One phenylalanine gave this site its character: a broad, greasy aromatic side chain on a target helix, with charged residues for neighbors and the exposed edge of a strand close by. It belonged to an acyl-CoA thioesterase from Rhodospirillales, an enzyme of the family that splits acyl-CoA into a free fatty acid and coenzyme A. The binder was a small protein of 93 residues. Nothing here was measured in a laboratory; structures and outcomes alike were computed, each effect being called from how a structure prediction model rated the interface.

Target sequence: MAFTIPITIRFQHCDLAGIVFYPRYFEMFNLVVEEWFEKVIGIGFSRLHHKERIGIPQVRMETEFKAMSRLEDVLDFTLSVKRLGDSSLNATIEAVCGNEVRCCTDMTIVCVDLDSGKKQSWPEAIRSKIEIN
Starting binder sequence: EFVTVTIYEKGPNTYVVEVTYDGEPIYYPVDANQEEVTLEVEFKDDNGDDYTLTITIAPNKIIIEVTNDDDDDDDDDDDDLFFFRLKFRKPKQ

Predicted structure:
């Protein structure tokens, strides 16, 4: 299913006029993916990278900036899995304030063994968590 | 294998794109206020396979993709992939 977290827009996200710089969304998207792994998959990035030795690098990203966001807006970021492949995952994240979509992204990540640098099948423990949710 | 893409926002739909792979970074100024701009950068991995990093910047849209130019059929080939690492820098005040 979908996974949502709220992020409140703060000074760090904004220009001097209090409007979000577009690159700040990418930092917020990275946070959403990290939280999704911890809260839904059950494996935070520290354990994923250092103990399990799994990386999830990107091979594609498409992001559209639909409307301005401002200081103190609360954006609900929703991650949805679109397709789960053998070693890949296609997901979207949509940032919404009230009823208005502010930004959305479509990304493809690949499961990689960090010791060999090669792609690998999703471990069953991870795959099953993605499929249930 | 990674190529690092660092995007510096200079203003509305105005960027400098820094691409780093195995050497000195290359900088591409981009003004996408009027029309989309596409950057294509070609690389070879350690096996000699060709890859293309494609960066498309349009008004209010950014697309980044890495593709393998040499392989396009069964997709079974080789476990090695070329990935991108995306970084963003705060605009200078």
């Amino acid at each position: 299913m979908a996974f949502t977290i709220p992020i409140t827009i703060r000074f760090q996200h904004c220009d001097l006029a209090g409007i979000v710089f577009y690159p700040r969304y990418f930092e917020m998207f990275n946070l959403v993916v990290e939280e999704w792994f911890e809260k839904v998959i059950g494996i935070g990035f520290s354990r994923l990278h250092h103990k399990e030795r799994i990386g999830i690098p990107q091979v594609r990203m498409e992001t559209e900036f639909k409307a301005m966001s401002r200081l103190e807006d609360v954006l609900d970021f929703t991650l949805s899995v679109k397709r789960l492949g053998d070693s890949s995952l296609n997901a979207t994240i949509e940032a919404v304030c009230g009823n208005e979509v502010r930004c959305c992204t479509d990304m493809t990540i690949v499961c990689v063994d960090l010791d060999s640098g090669k792609k690998q099948s999703w471990p069953e423990a991870i795959r099953s968590k993605i499929e249930i949710n | 294998e990674f190529v690092t893409v660092t995007i510096y926002e200079k203003g509305p739909n105005t960027y400098v794109v820094e691409v780093t792979y195995d050497g000195e970074p290359i900088y591409y100024p981009v003004d996408a206020n009027q029309e989309e701009v596409t950057l294509e950068v070609e690389f070879k991995d350690d096996n000699g396979d060709d890859y293309t990093l494609t960066i498309t910047i349009a008004p209010n849209k950014i697309i980044i993709e890495v593709t393998n130019d040499d392989d396009d059929d069964d997709d079974d080939d080789d476990d090695d992939l070329f990935f991108f690492r995306l970084k963003f820098r705060k605009p200078k005040q």

The phenylalanine was target Phe26. In the starting design, binder residues Ile62, Leu86 and Phe88 lay against it. The binder's sixth strand, residues 61 to 66, ran beside target residues 59 to 65, with backbone hydrogen bonds between them. Its seventh strand added Phe83 and Phe84 near target Pro57, Gln58 and Val59, and an acidic loop approached target Lys118 and Lys119. This was the first working design.

The first mutant carried one edit, I62T. Ile62 sat mid-strand, its side chain against target Phe26, Met61 and Phe65 and its backbone bonded to that of target Thr63. The binder with I62T was predicted to be a weaker hit than the working design, which stayed as it was. Thr62 kept the backbone bond and still met Phe26 and Met61, but lost Phe65. Nearby, binder Asn60 lost its hydrogen bond to target Tyr22 and its contact with Phe65. The likely reason is that threonine is smaller and more polar than isoleucine, a poor trade among greasy target residues.

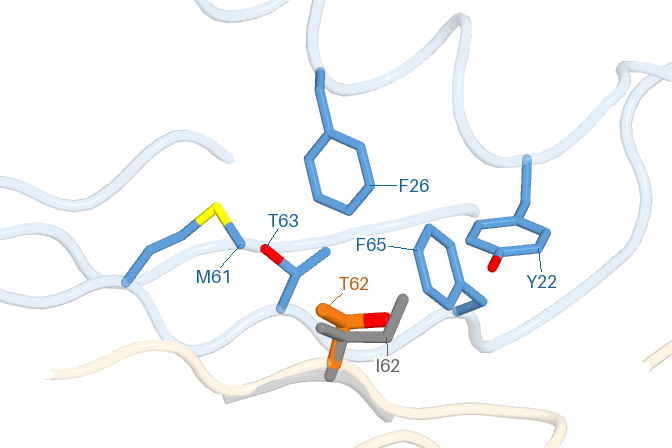
Close-up of I62T, with the old side chain in gray, the new one in orange and target residues Tyr22, Phe26, Met61, Thr63 and Phe65 in blue. Throughout, dashed lines are the polar contacts of just the one model drawn; the text counts only contacts that most of the models share.

The next mutant combined I63P and F84K. Ile63, on the sixth strand, lay against target Glu62. Phe84, on the seventh, touched target Gln58, Val59 and Arg60 and shared a backbone hydrogen bond with Gln58. Under I63P and F84K, the interface was predicted to become far weaker, and neither edit was kept. The model gave no placement reliable enough to read new contacts from. Proline cannot donate a backbone hydrogen bond and often disrupts strands, while lysine brings positive charge toward target Arg60; either could have done the harm, and the pair cannot be separated.

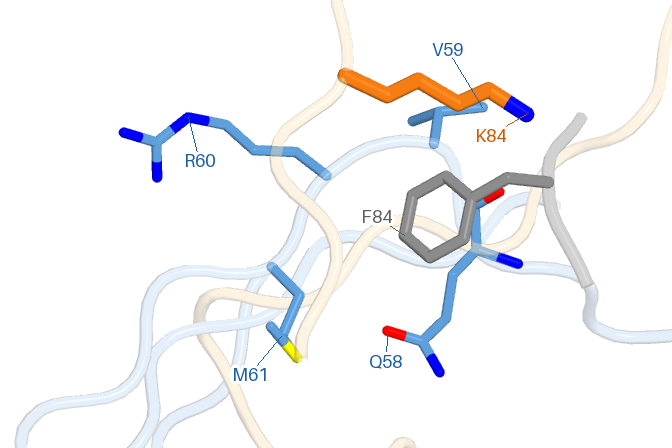
Close-up of F84K, laid onto the earlier design's pose, with target residues Gln58, Val59, Arg60 and Met61.

Four edits came together next: F2M, I62M, R89Y and P91S. Phe2, on the first strand, rested on target Pro57; Ile62 held its place against Phe26, Met61 and Phe65; Arg89, near the end of the seventh strand, had no lasting contact with the target; Pro91, in the tail, touched target Phe21. Note on the four: predicted binding stayed about put, and the working design was unchanged. Met62 kept Phe26 and the backbone bond to Thr63, but not Met61 or Phe65. Met2 only grazed Pro57, Ser91 let go of Phe21, and Asp79 lost its contacts with the two target lysines. The contacts alone would suggest a loss, so they don't explain the result, though methionine did at least keep position 62 hydrophobic.

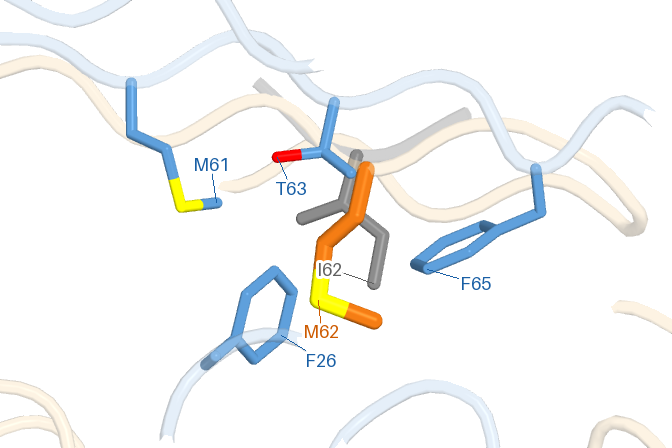
Close-up of I62M, with target residues Phe26, Met61, Thr63 and Phe65.

The following mutant paired D79G with F83Y. Asp79, in the acidic loop, lay against target Lys118 and shared a backbone hydrogen bond with Lys119. Phe83, on the seventh strand, filled a hydrophobic patch of target Pro57, Val59, Val110 and Val112. The binder with D79G and F83Y was predicted to be a hit comparable to the working design, and was set aside. Tyr83 touched the same four residues, and Gly79 kept the backbone bond while losing the side-chain contact with Lys118. Tyrosine is phenylalanine plus a hydroxyl, which probably explains how it filled the same place.

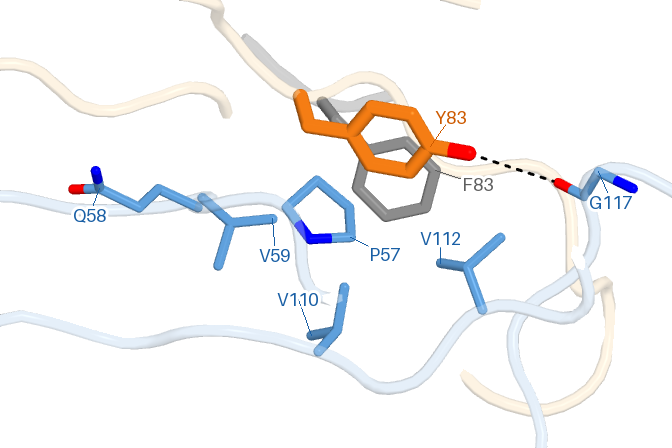
Close-up of F83Y, with target residues Pro57, Gln58, Val59, Val110, Val112 and Gly117.

F83Y returned in the next mutant alongside E9M, I63V and D80E. Glu9, on the first strand, touched target Phe21 and Pro23 and hydrogen-bonded to the backbone of Tyr22. Ile63 lay against target Glu62, Asp80 formed a salt bridge with Lys118, and Phe83 sat in its patch. Under these four edits, the interface was predicted to become neither clearly stronger nor weaker; none was carried forward. Met9 kept Phe21 and Pro23 but gave up the hydrogen bond, and Val63 still met Glu62. Glu80 lost the salt bridge and came only within reach of Gly117. Tyr83 dropped Val59 but hydrogen-bonded to the backbone of Gly117. Small gains and losses may have cancelled, though four edits at once leave that unproven.

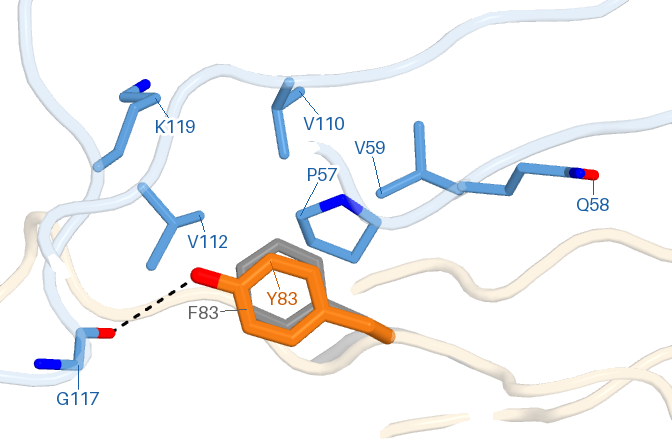
Close-up of F83Y in the mutant that also carried E9M, I63V and D80E, with target residues Pro57, Gln58, Val59, Val110, Val112, Gly117 and Lys119.

A single edit followed, D79W, replacing the loop aspartate that met Lys118 and bonded backbone to backbone with Lys119. Note on D79W: predicted binding stayed about where it was, and the working design kept its aspartate. Trp79 made no lasting contact with the target, so both old interactions were gone. Since losing them cost so little, the model probably leaned only lightly on this loop position.

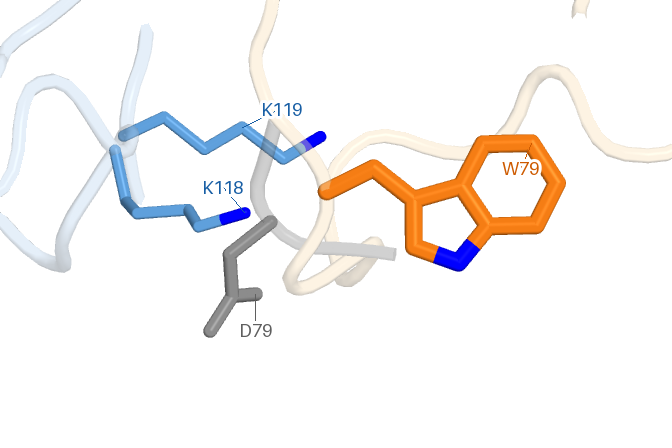
Close-up of D79W, with target residues Lys118 and Lys119.

The next mutant joined I62L to D79G. Ile62 again started against Phe26, Met61 and Phe65, and Asp79 beside the two lysines. The binder with I62L and D79G was predicted to be a hit comparable to the working design, which stood. Leu62 kept Phe26, Met61 and the backbone bond to Thr63, losing only Phe65. Gly79 made no lasting contact, and Glu9 lost Phe21. Leucine is as greasy as isoleucine and about the same size, which probably let it serve at position 62.

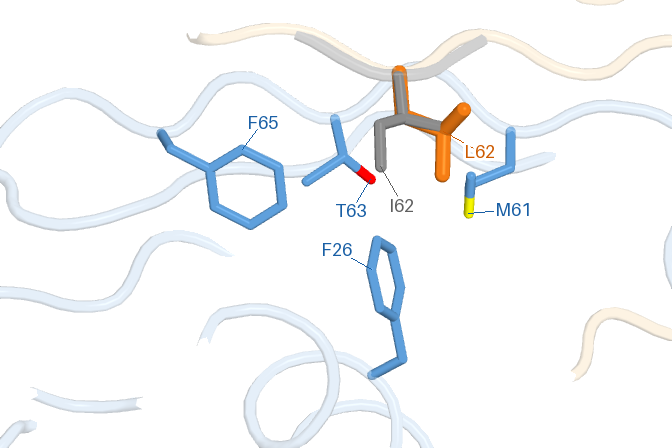
Close-up of I62L, with target residues Phe26, Met61, Thr63 and Phe65.

P91L came next, alone, in the tail beyond the seventh strand, where Pro91 touched target Phe21. Under P91L, the interface was predicted to become neither stronger nor weaker to any clear degree, so the proline remained. Leu91 found no lasting contact, even though leucine is hydrophobic and Phe21 was nearby. The tail contact was probably worth little.

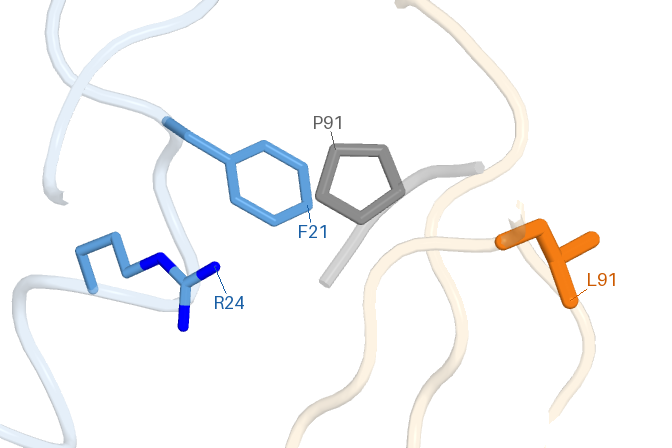
Close-up of P91L, with target residues Phe21 and Arg24.

Four edits then came together: E9N, N60V, F84V and P91D. Glu9 touched Phe21 and Pro23 and bonded to the backbone of Tyr22. Asn60, in the loop leading into the sixth strand, hydrogen-bonded to Tyr22, lay against Phe65 and paired with it backbone to backbone. Phe84 covered Gln58, Val59 and Arg60, and Pro91 touched Phe21. Note on this mutant: predicted binding went down, and by a wide margin, so all four edits were dropped. The model offered no dependable pose. Valine cannot replace the side-chain hydrogen bond of Asn60, and it is much smaller than Phe84, but the blame cannot be assigned to any one edit.

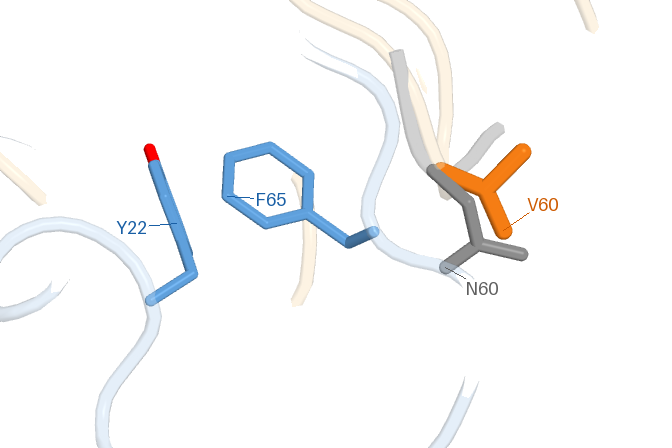
Close-up of N60V, with target residues Tyr22 and Phe65.

The next edit stood alone: F88V. Phe88, late on the seventh strand, rested on target Pro23 and Phe26. The binder with F88V was predicted to be a stronger hit than the working design, and Val88 was carried forward. The smaller side chain touched Pro23, Arg24, Phe26 and Glu27, while Ile7 gained Pro23 and Lys61 gained Glu64; Ile62 lost Met61. A compact branched side chain probably fitted closer to the helix than the bulky ring had.

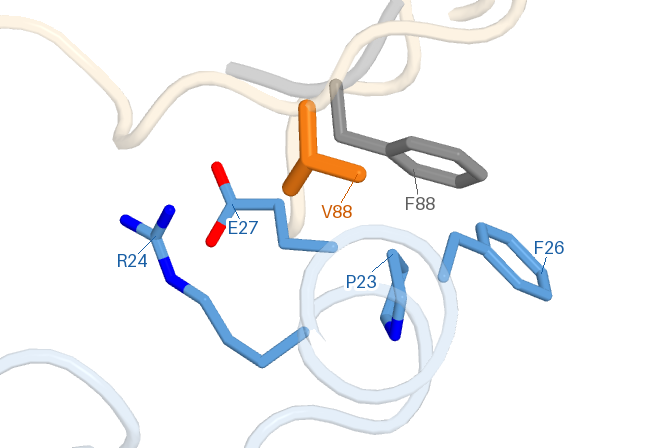
Close-up of F88V, with target residues Pro23, Arg24, Phe26 and Glu27.

With Val88 in place, D79G and D80E were tried together. Asp79 now touched both Lys118 and Lys119, keeping its backbone bond to the latter, and Asp80 lay against Lys118. Under D79G and D80E, the interface was predicted to become neither clearly stronger nor weaker, and both aspartates stayed. Gly79 lost its contacts, Glu80 only skimmed Ser116 and Gly117, and Lys61 let go of Glu64. As before, the contacts lost in this loop seemed to matter little to the model.

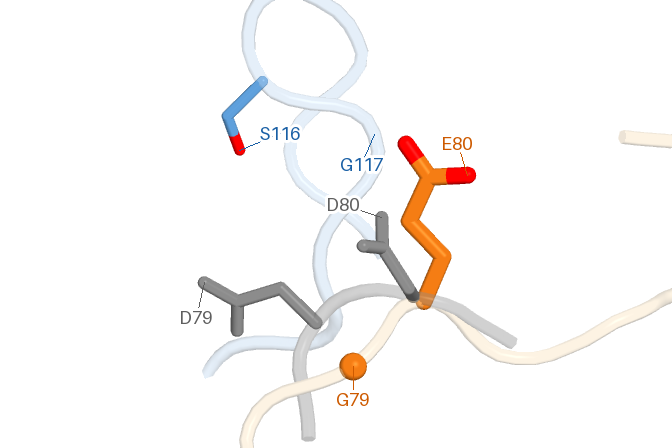
Close-up of D79G and D80E, the old binder laid onto the new pose, with target residues Ser116 and Gly117.

I7A and F83W followed as a pair. Ile7, on the first strand, rested on target Pro23; Phe83 filled the patch of Pro57, Val59, Val110 and Val112. Note on I7A and F83W: predicted binding went down, and the working design stood. Ala7 still reached Pro23, but Trp83 kept only Pro57 and Val112. Asn60 lost its hydrogen bond to Tyr22 and its contact with Phe65, while Tyr15 and Val88 gained Phe21. Tryptophan may have been too large for the patch, though the smaller Ala7 could share the blame.

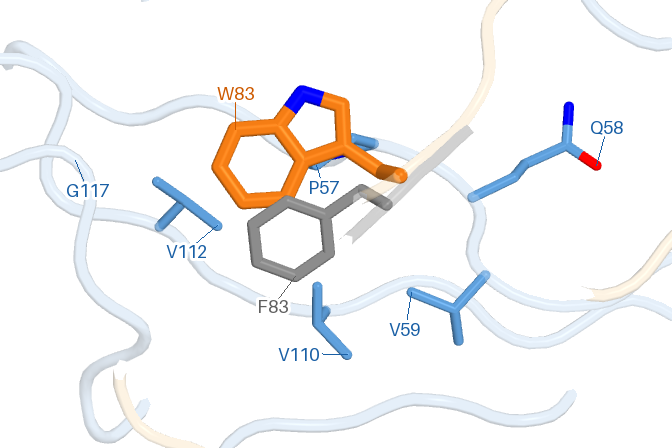
Close-up of F83W, with target residues Pro57, Gln58, Val59, Val110, Val112 and Gly117.

The next mutant held I63V, D74V, L81V and F83Y. Ile63 touched Glu62; Asp74, in the acidic loop, had no lasting contact; Leu81, where that loop meets the seventh strand, lay on target Lys119; Phe83 sat in its patch. The binder with these four edits was predicted to be a stronger hit than the working design, and all four were carried forward. Val63 and Val81 kept their contacts, while Tyr83 kept only Pro57. Val74 touched Ser88, and its backbone hydrogen-bonded to Ser87 and Lys119. Beside it, Asp75 formed a salt bridge with target Arg83, touched Gly85 and bonded to the backbone of Asp86. The new loop contacts, including a pairing of opposite charges, probably contributed, but no single edit can be credited.

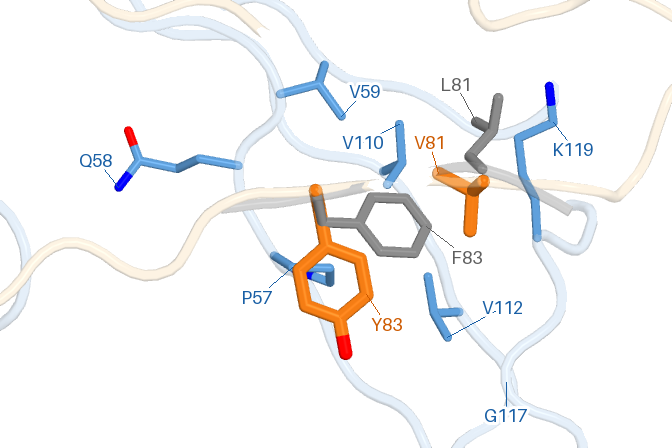
Close-up of F83Y and L81V, with target residues Pro57, Gln58, Val59, Val110, Val112, Gly117 and Lys119.

K90R was then tried alone in the tail, where Lys90 stood close to target Arg24, like charge near like. Under K90R, the interface was predicted to stay about as strong as before, and lysine was retained. Arg90 only brushed Arg24, and Lys61 regained Glu64. Swapping one positive charge for another left the same repulsion in place, which fits the flat result.

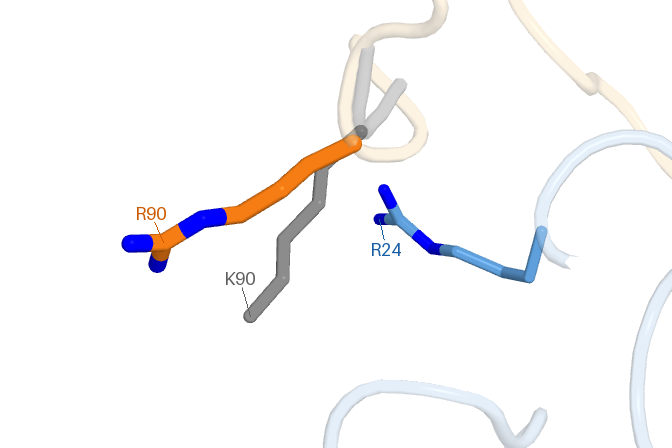
Close-up of K90R, with target residue Arg24.

Another single edit, E65D, fell on the sixth strand, where Glu65 formed a salt bridge with target Arg60. Note on E65D: predicted binding stayed about put, and glutamate was kept. Asp65 made the same salt bridge and the same contact. The shorter side chain still carried the negative charge, which is probably what counted opposite an arginine.

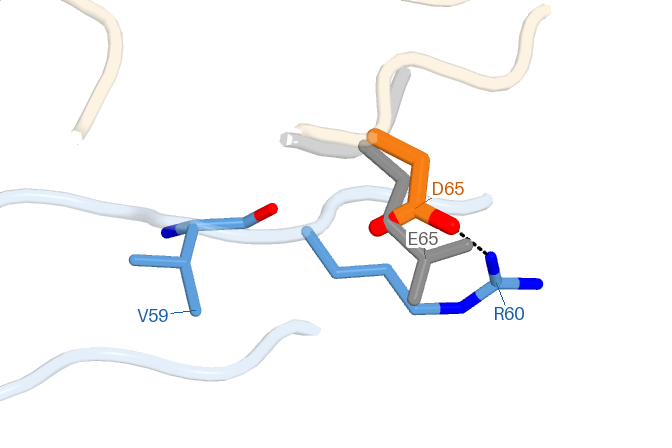
Close-up of E65D, with target residues Val59 and Arg60.

Four edits followed: I64V, Y83M, L86K and V88F. Ile64 touched target Met61 and bonded to it through the backbone; Tyr83 rested on Pro57; Leu86, central on the seventh strand, met Phe26 and Met61; Val88 met Pro23, Arg24, Phe26 and Glu27. The binder with this set was predicted to be a far weaker hit than the working design, and none was kept. Val64 and Met83 held their contacts, and Lys86 even added a hydrogen bond to Gln58. Phe88, however, kept only Pro23, Asn60 lost Tyr22, and Val74 lost Ser88 and its backbone bond to Lys119. A charged lysine among greasy residues and the returning bulk of Phe88 are both plausible causes, not separable here.

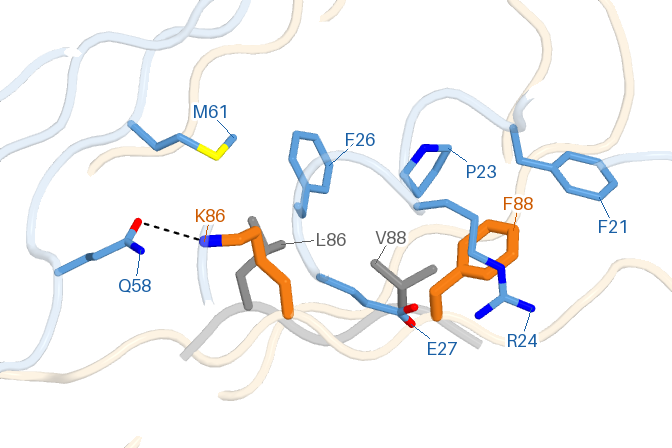
Close-up of V88F and L86K, with target residues Phe21, Pro23, Arg24, Phe26, Glu27, Gln58 and Met61.

D72P and V88I were paired next. Asp72, in the acidic loop, had no lasting contact, and Val88 lay against Pro23, Arg24, Phe26 and Glu27. Under D72P and V88I, the interface was predicted to become stronger, and both edits were carried forward. Pro72 still touched nothing lasting. Ile88 gave up Phe26 but reached Phe21 while keeping the other three, and Tyr15 gained Phe21 as well. Glu9 lost Pro23 and its bond to the backbone of Tyr22. The slightly larger isoleucine may have covered more of the helix end, but any share owed to Pro72 is unknown.

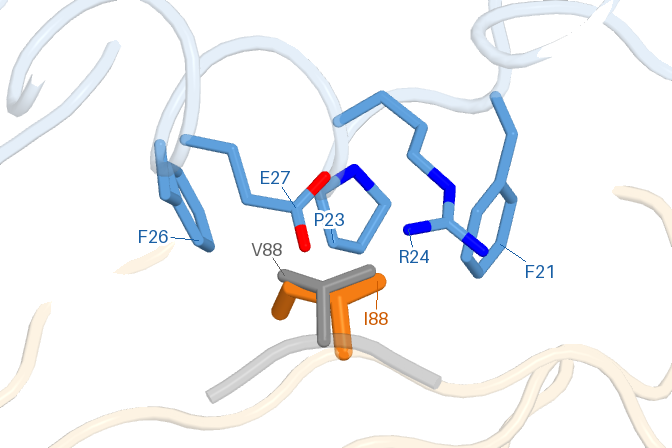
Close-up of V88I, with target residues Phe21, Pro23, Arg24, Phe26 and Glu27.

K90R was tried again, now on the updated design, where Lys90 hydrogen-bonded to the backbone of target Cys14. Note on K90R: predicted binding again stayed about put, and lysine remained. Arg90 bonded to the backbones of both Gln12 and Cys14, yet lay near the like charge of Arg24. The extra bond and the repulsion may have offset each other.

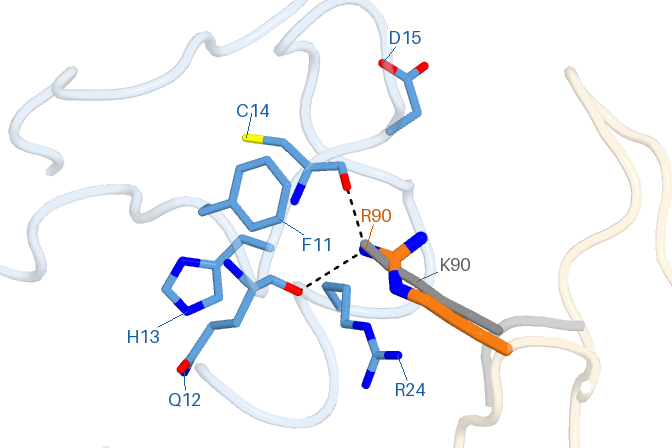
Close-up of K90R on the updated design, with target residues Phe11, Gln12, His13, Cys14, Asp15 and Arg24.

The best design overall was therefore the one carrying I63V, D72P, D74V, L81V, F83Y and F88I, predicted to be a far stronger hit than the start.

Final binder sequence: EFVTVTIYEKGPNTYVVEVTYDGEPIYYPVDANQEEVTLEVEFKDDNGDDYTLTITIAPNKIVIEVTNDDDPDVDDDDDDVFYFRLKIRKPKQ

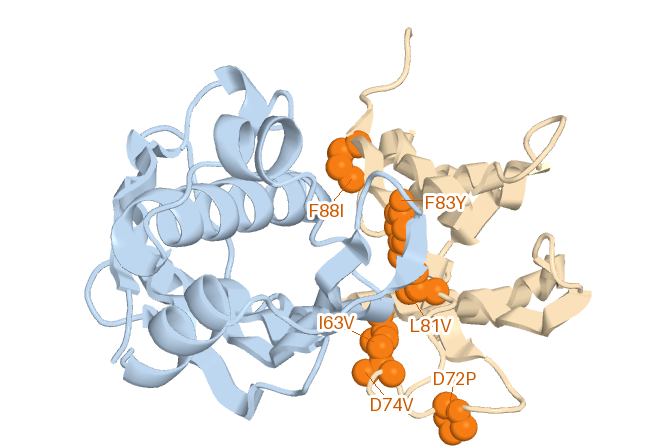
The whole final complex, target in pale blue and binder in pale orange, with the side chains that differ from the start shown as orange spheres.

For this target, the predictions favored a binder whose sixth strand pairs with target residues 59 to 65 and keeps a hydrophobic side chain at 62: threonine alone weakened it, while leucine and methionine held level in combinations. At 88, near Phe26 and the helix end, they favored compact branched side chains. Valine beat phenylalanine on its own; isoleucine did well, but only alongside D72P. Position 83 accepted phenylalanine or tyrosine, and tryptophan is best avoided there, with some doubt because I7A came with it. Position 65 wanted a negative charge facing Arg60, and either acid served. An acidic residue at 75 suited Arg83 in the final model, though it was never varied. Positions 79, 90 and 91 were forgiving. Proline at 63, valine at 60 and lysine at 84 or 86 appeared only in mutants that fell far, so they are reasonable things to avoid, not proven faults.